The starting design was a 122-residue nanobody (VHH) directed at a Regulator of ribonuclease activity B domain-containing protein from Alphaproteobacteria. It sat with CDR3 against a helix and a strand of the target, while CDR2 and part of the framework lay across neighboring strands. All structures and binding outcomes described here came from computational prediction, and none was measured experimentally.

Target sequence: MFGLFKKKSASPKNDGVRKALAAHGDDGTLVRHVIHFAYPLDDRDPGDKDAARAIVNDEIEVTYTETDDSPGIVFEHYREVASGGFDDLTNRLEDRLATIGWDYDGWECAVATGVQE

Starting nanobody: QVQLQESGGGLVQAGGSLRLSCAASGTTYIIHAMGWYRQAPGKERELVASIFIDGRKLYADSVKGRFTISRDNAKNTVYLQMNSLKPEDTAVYYCAVFLLVDEDLGVDIGYWGQGTQVTVSS

A model of the two together, with the target as the first chain:
Amino acid sequence: MFGLFKKKSASPKNDGVRKALAAHGDDGTLVRHVIHFAYPLDDRDPGDKDAARAIVNDEIEVTYTETDDSPGIVFEHYREVASGGFDDLTNRLEDRLATIGWDYDGWECAVATGVQE
Amino acid sequence: QVQLQESGGGLVQAGGSLRLSCAASGTTYIIHAMGWYRQAPGKERELVASIFIDGRKLYADSVKGRFTISRDNAKNTVYLQMNSLKPEDTAVYYCAVFLLVDEDLGVDIGYWGQGTQVTVSS
């Protein structure tokens, strides 16, 4: 039987964001600003931000935005959000951050309509 | 469609202050987050500050302690008080709002304003 292995599907959240973008004429294929959020799971031991950043840096080149009021990390880059490669990235971030007790909380972007110029 | 009305930019001497405002209208969705991004010539757009509906705030390290973000929920307006401005703060500042369009999945969609020039002279 061919197909015993299914391709990793995007999380329902990734599909949800793309559906919302499509309602505004944005198929996700344009390069746009993307921002990601990750937080340690145990707020009594907020974890090692350097370890979380090392995982992220191993996967993608990003800029970090952080706050002293939060134990989490915020990181940003530019890319399209429609490809299987994007879904693979978000899946790897989730899986790898979980190995050190961090939750990948997801991502967001603005509608790319040409207004970004 | 959400509409963003930005104001408050301009030219200021180093060490000076400016206050940016952005008012959102034309939506019935919860505005989960509001804030500013900036883009200097030849650089990518970066997050400056953001404030969530629950009051949580984010600041870029480069502005922390100098910039203060606040939100007036009755007016759907976000403010950025920029103090101790440096030439490195020179950029176009874009208001951004993120609408919660699917509460069950936690899906946000963002929208940009037109941008406001801030120029800090030495």

Residues are numbered sequentially along each chain, without an antibody numbering scheme. The two chains share many numbers, so target residues are marked as such, and all others belong to the nanobody.

In CDR3, L105, V107 and I109 followed the target's helical stretch from P12 to L21, and Y111 met its H24 and V111. The backbone of G110 hydrogen-bonded to that of the target's C109 and V111, with F98 and the framework's W112 packed nearby. In CDR2, F52, R56 and L58 reached the target's F37, Y39, T67 and V74. Framework residues Y37, E44, R45, L47 and K64 completed the interface. Each round mutated the baseline, meaning the best design up to that point, which at first was this one.

Round 1 tried F98R/L105S in CDR3, and the predicted effect was strongly negative. F98 had rested against the target's E108 and C109, and L105 against its P12. The variant could not be placed reliably on the target. Arginine might in principle pair with that glutamate, but both mutations traded a hydrophobic side chain for a polar one, and either could have caused the loss.

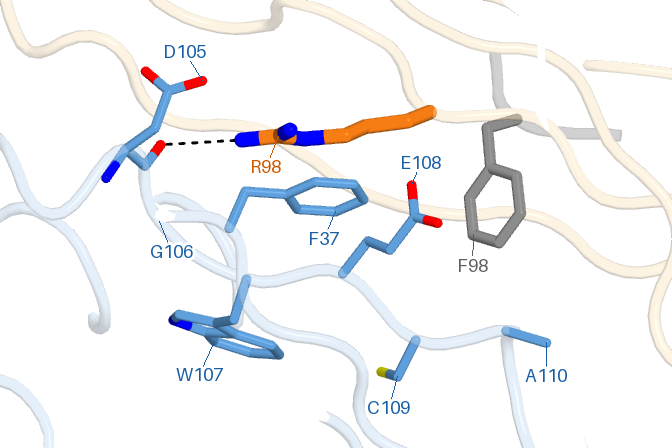
F98R beside the target's F37, E108 and C109, with the old side chain in gray, the new one in orange and target residues in blue. In every panel, a dashed line is a polar contact in that particular model; the text goes by what most predictions agree on, which may be fewer bonds.

In round 2, R56F/G106S was expected to hurt badly. R56 in CDR2 had hydrogen-bonded to the target's Y39, which a phenylalanine side chain cannot do. G106 in CDR3 had only grazed the target's K13, and serine would restrict the loop's backbone more than glycine. No dependable pose emerged, and the two effects could not be separated.

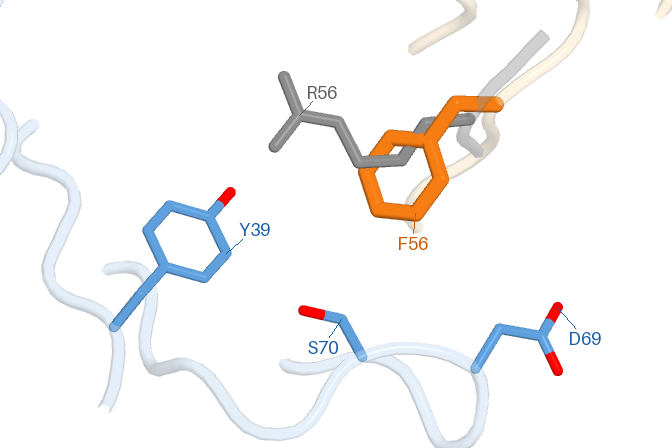
R56F near the target's Y39, D69 and S70, with the variant laid onto the earlier design's pose.

V107L, in round 3, was predicted to weaken binding. V107 had nestled against K13, G16 and V17 on the target's helix, and with leucine the binding mode became uncertain. A glycine lets a partner approach a helix closely, so the longer side chain may have held CDR3 too far out, despite being hydrophobic too.

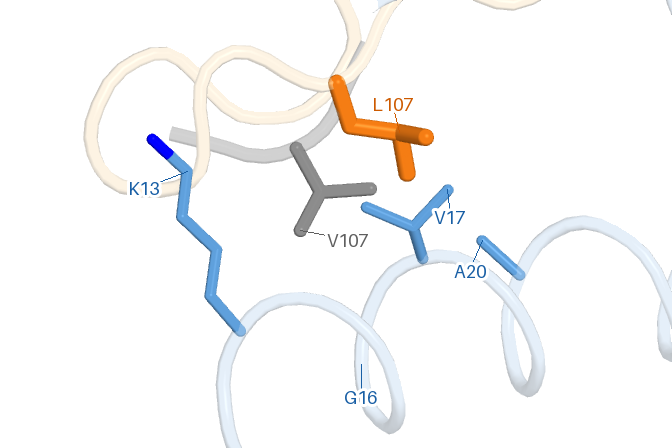
V107L against the target's K13, G16, V17 and A20.

Round 4 combined F98K/V107L, with a negative predicted effect. The mutations replaced the ring lying on the target's E108 and C109 and the valine on its helix, and the complex was poorly defined. V107L had already been unfavorable alone, so this said little about lysine at 98 beyond its failure to rescue the design.

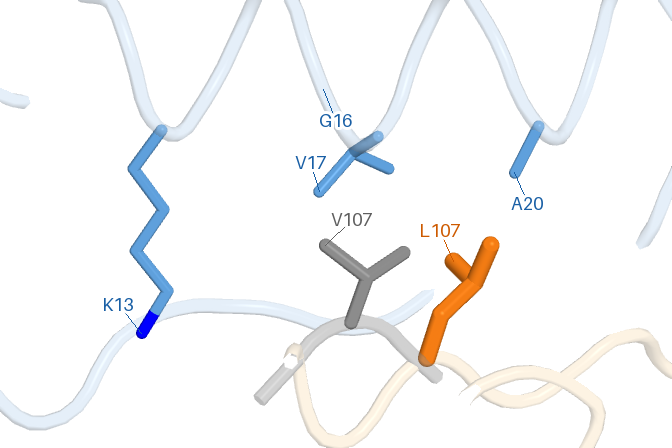
V107L, from the F98K/V107L variant, with the target's K13, G16, V17 and A20.

D108N was the mutation in round 5, and it was predicted to strengthen binding greatly. D108 in CDR3 had sat close to the target's E108, putting two negative charges together. N108 instead hydrogen-bonded to that glutamate and packed against it. Asparagine is nearly the same size as aspartate, but it is neutral and can donate hydrogen bonds, so it probably turned a repulsion into an attraction with little change in shape. This variant became the baseline.

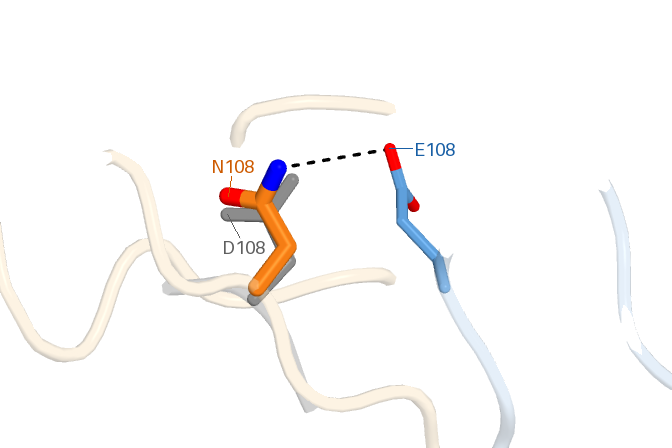
D108N next to the target's E108.

For I109L in round 6, the predicted effect was strongly negative. I109 in CDR3 had lain against A20 and L21 of the target's helix, whereas the leucine variant had no well-defined position. The two residues are isomers, which points to shape as the likely cause. Isoleucine branches next to the backbone, which may suit both this patch and the extended chain running into G110.

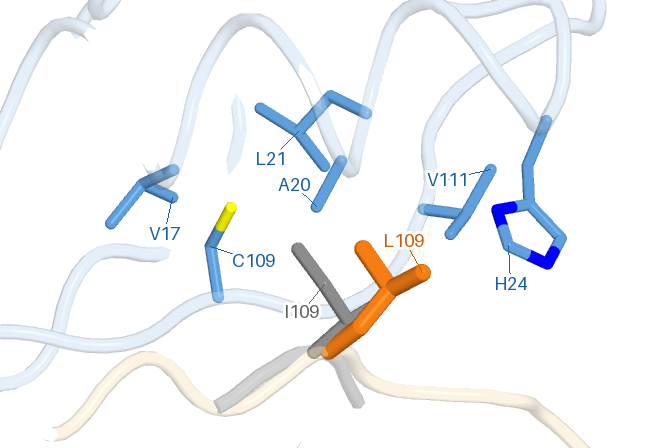
I109L among the target's V17, A20, L21, H24 and V111.

Round 7 made V107T, which was expected to hurt considerably. In the new baseline V107 touched the target's G16 and V17, and threonine left the pose unresolved. It keeps valine's outline but swaps a methyl for a hydroxyl, which would find few partners on this nonpolar spot. Together with V107L, that suggested both size and hydrophobicity mattered.

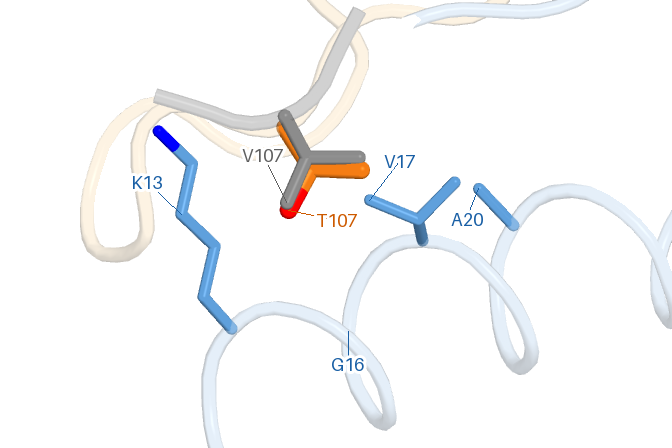
V107T facing the target's G16 and V17, with K13 and A20 alongside.

L105F, in round 8, was predicted to weaken binding sharply. L105 had leaned on the target's P12, at the start of the helix. Aromatic rings often stack well on proline, yet this variant yielded no trustworthy pose. The earlier contact did not explain so large a loss.

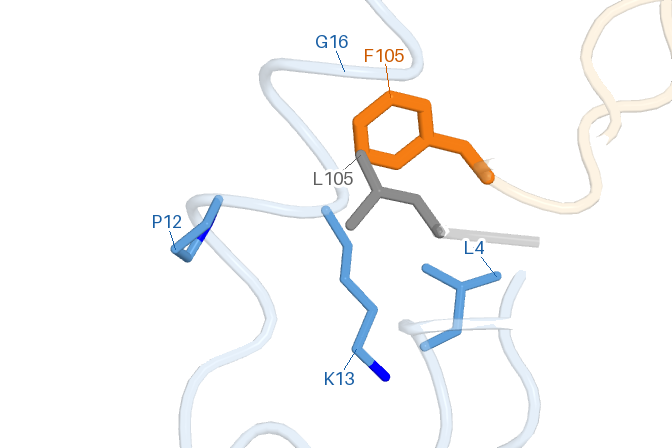
L105F near the target's L4, P12, K13 and G16.

Round 9 introduced G106P, and its predicted effect was very negative. In this baseline the backbone of G106 hydrogen-bonded to the target's K13. Proline lacks a backbone NH and tightly restricts the chain, so it may have prevented the loop from making that approach. The prediction did not settle on a bound arrangement.

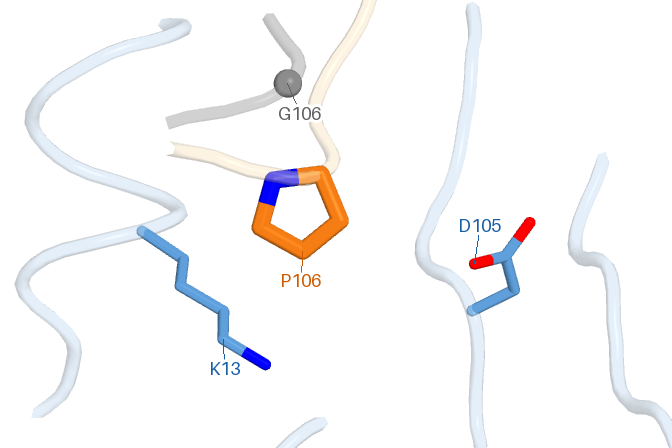
G106P with the target's K13 and D105.

With V107Y in round 10, binding was predicted to weaken greatly. The valine's close fit against the target's G16 and V17 gave way to an uncertain pose. Tyrosine is much larger and carries a hydroxyl, so the result agreed with the idea of a small, nonpolar site.

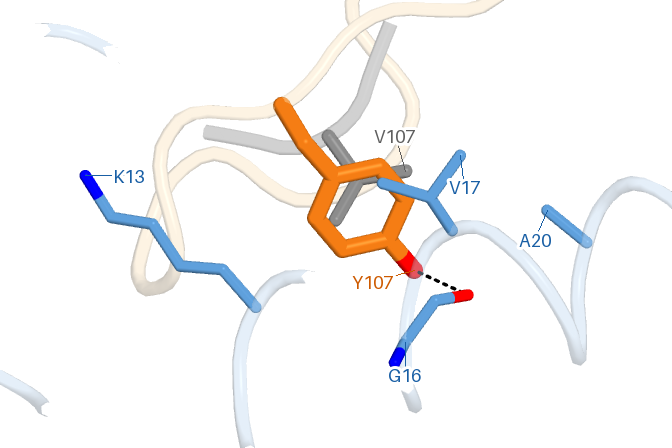
V107Y beside the target's K13, G16, V17 and A20.

In round 11, Y111F was expected to help. Y111, at the end of CDR3, had packed against the target's H24 and V111 and hydrogen-bonded to the histidine. F111 kept both packing contacts without the hydrogen bond, which suggested that the ring was the useful part. Elsewhere, Y59 gained a backbone hydrogen bond with the backbone of the target's E66. The gain may have come from that small adjustment or from no longer having to desolvate a hydroxyl. Y111F joined D108N in the baseline.

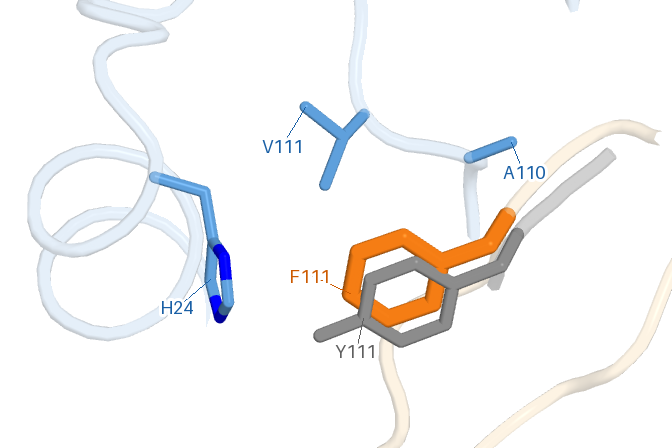
Y111F against the target's H24, A110 and V111.

F111K followed in round 12 and was expected to hurt severely. Without the ring on the target's H24 and V111, the nanobody could not be positioned with any certainty. Lysine is flexible and charged, and probably could not replace the flat surface that both tyrosine and phenylalanine had offered.

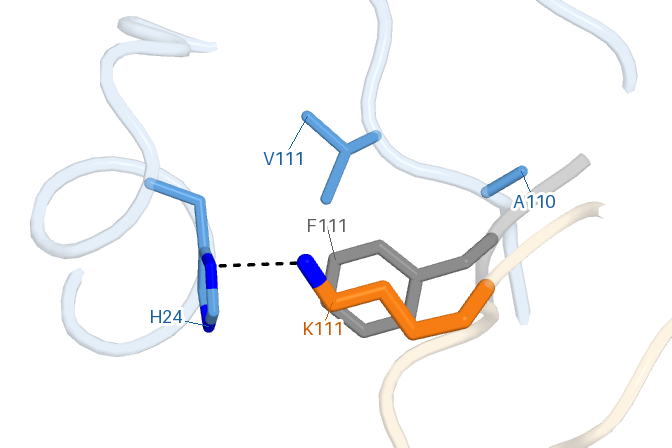
F111K with the target's H24, A110 and V111.

Round 13 tested L58D in CDR2, with a strongly negative predicted effect. L58 had touched the target's T67 and V74. D58 kept only the T67 contact, and the nanobody shifted on the target. The mutation removed hydrophobic packing and put a negative charge near the target's acidic E66 and D68, and either may have contributed.

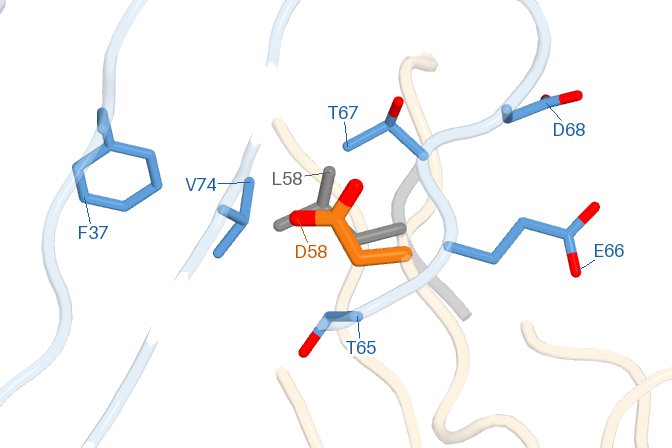
L58D near the target's E66, T67, D68 and V74.

G106D/G110Y, in round 14, was predicted to strengthen binding. D106 kept the backbone hydrogen bond to the target's K13 and added a salt bridge to it. Y110 preserved the backbone pairing with the target's C109 and V111, and its ring packed against the target's H33, I35, E108, C109 and A110. It also hydrogen-bonded to both the side chain and the backbone of that H33. Tyrosine plausibly filled space that glycine had left empty, although neither mutation was tested alone and the credit belongs to the pair.

The pose moved as well. V101 reached the target's A20 and I109 its V111, while D61 came close to the like-charged D68 of the target. R45, F52 and R56 lost their respective contacts with the target's Y78, F37 and Y39, so the interface leaned more on CDR3. Both mutations were carried into the baseline.

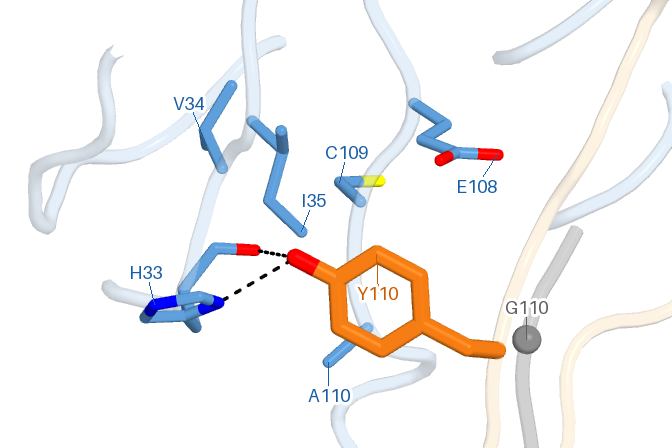
G110Y among the target's H33, I35, E108, C109 and A110.

Round 15 paired F98V/Y110K, and the predicted effect was heavily negative. F98 had by now been packing on the target's I35 and E108, and valine reached only the glutamate. K110 retained the backbone pairing and the contact with the target's A110, but lost the tyrosine's other packing and its hydrogen bonds to the target's H33. The new contacts of V101 and I109 disappeared too. R45 and R56 regained their hydrogen bonds and K64 packed on the target's D68, without making up the difference. Removing both rings from around the target's I35 was a likely cause, though their shares were unknown.

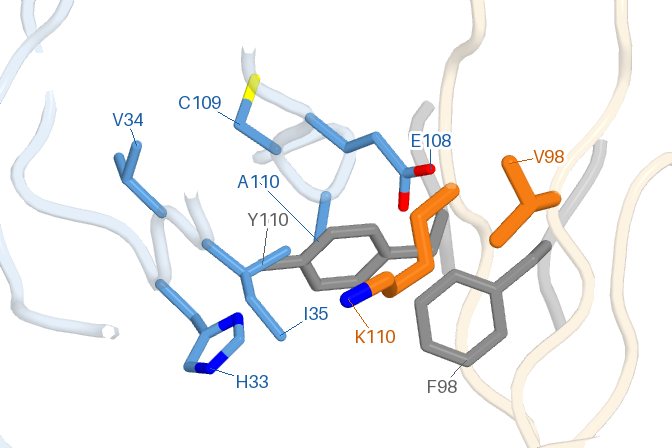
Y110K and F98V with the target's H33, I35, E108, C109 and A110.

In round 16, L105F/V107A was expected to hurt a great deal. L105 had only brushed the target's P12 and K13, and F105 packed against both. A107 kept the contact with the target's V17 but lost its G16. The D106 salt bridge was also lost, as was F98's packing on the target's E108. Extra contact at 105 therefore did not ensure a better design. Alanine may have been too small, but L105F had been unfavorable alone on an earlier baseline and could explain the result.

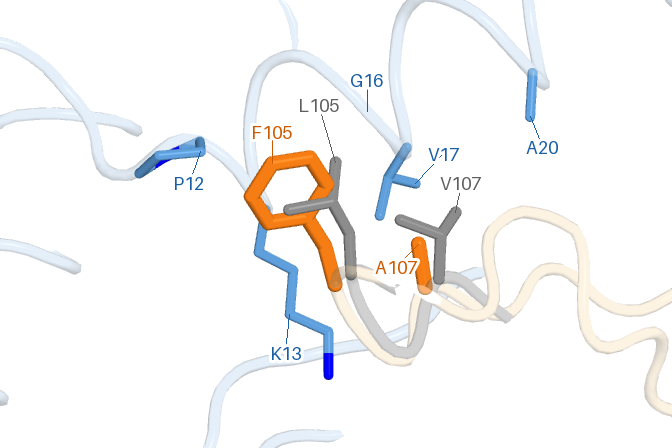
V107A and L105F along the target's P12, K13, G16, V17 and A20.

L58M, in round 17, was predicted to leave binding about the same, and the baseline was kept. In the shifted pose, neither leucine nor methionine made a lasting contact with the target. The contrast with L58D could reflect both the milder substitution and the fact that L58 had still been in the interface in that round.

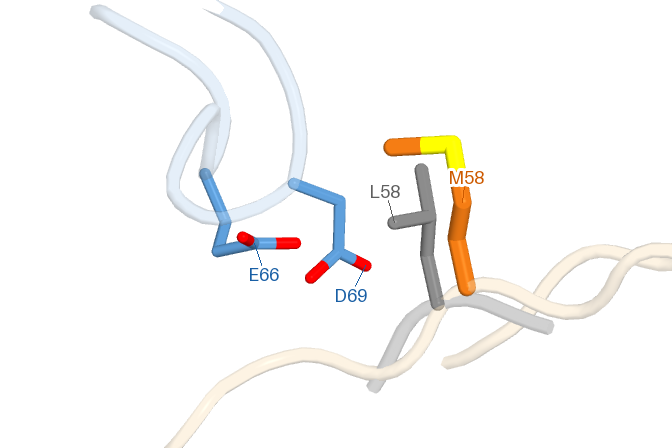
L58M near the target's E66 and D69.

The best design overall was the round 14 baseline, G106D/D108N/G110Y/Y111F. It was predicted to bind far more strongly than the starting nanobody, and its interface was modelled with confidence.

Final nanobody: QVQLQESGGGLVQAGGSLRLSCAASGTTYIIHAMGWYRQAPGKERELVASIFIDGRKLYADSVKGRFTISRDNAKNTVYLQMNSLKPEDTAVYYCAVFLLVDEDLDVNIYFWGQGTQVTVSS

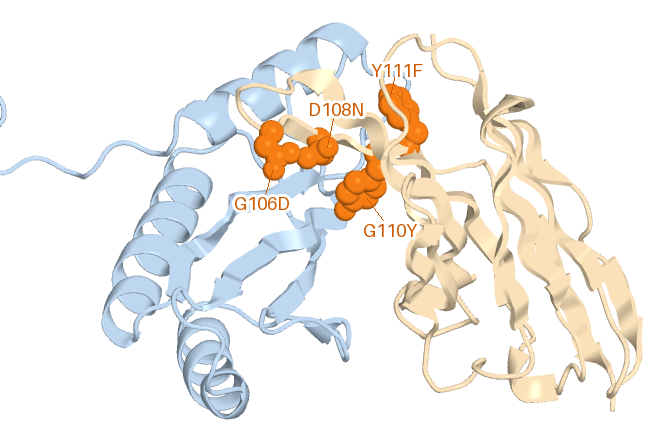
The whole final complex, with the target in pale blue, the nanobody in pale orange and the side chains that differ from the start as orange spheres.

The predictions favored a binder whose CDR3 fitted closely between the target's helix and the strand around its C109. On the helix side, that meant valine at 107 against the target's G16 and V17, and isoleucine at 109 against its A20, L21 and V111. On the strand side, they favored neutral asparagine at 108 beside the target's E108, and phenylalanine at 111 on its H24 and V111. Tyrosine at 110, with its backbone pairing intact, and aspartate at 106, facing the target's K13, were favored as a pair. F98 and L105 appeared worth keeping, although F98 was never changed alone. V101 and the framework's Y37, E44, K64 and W112 supplied supporting contacts that no round tested.

The predictions disfavored a negative charge at 108, a larger or more polar residue at 107, and even the switch to leucine at 109. They also went against phenylalanine at 105, proline at 106, lysine at 111 and, while that position touched the target, aspartate at 58.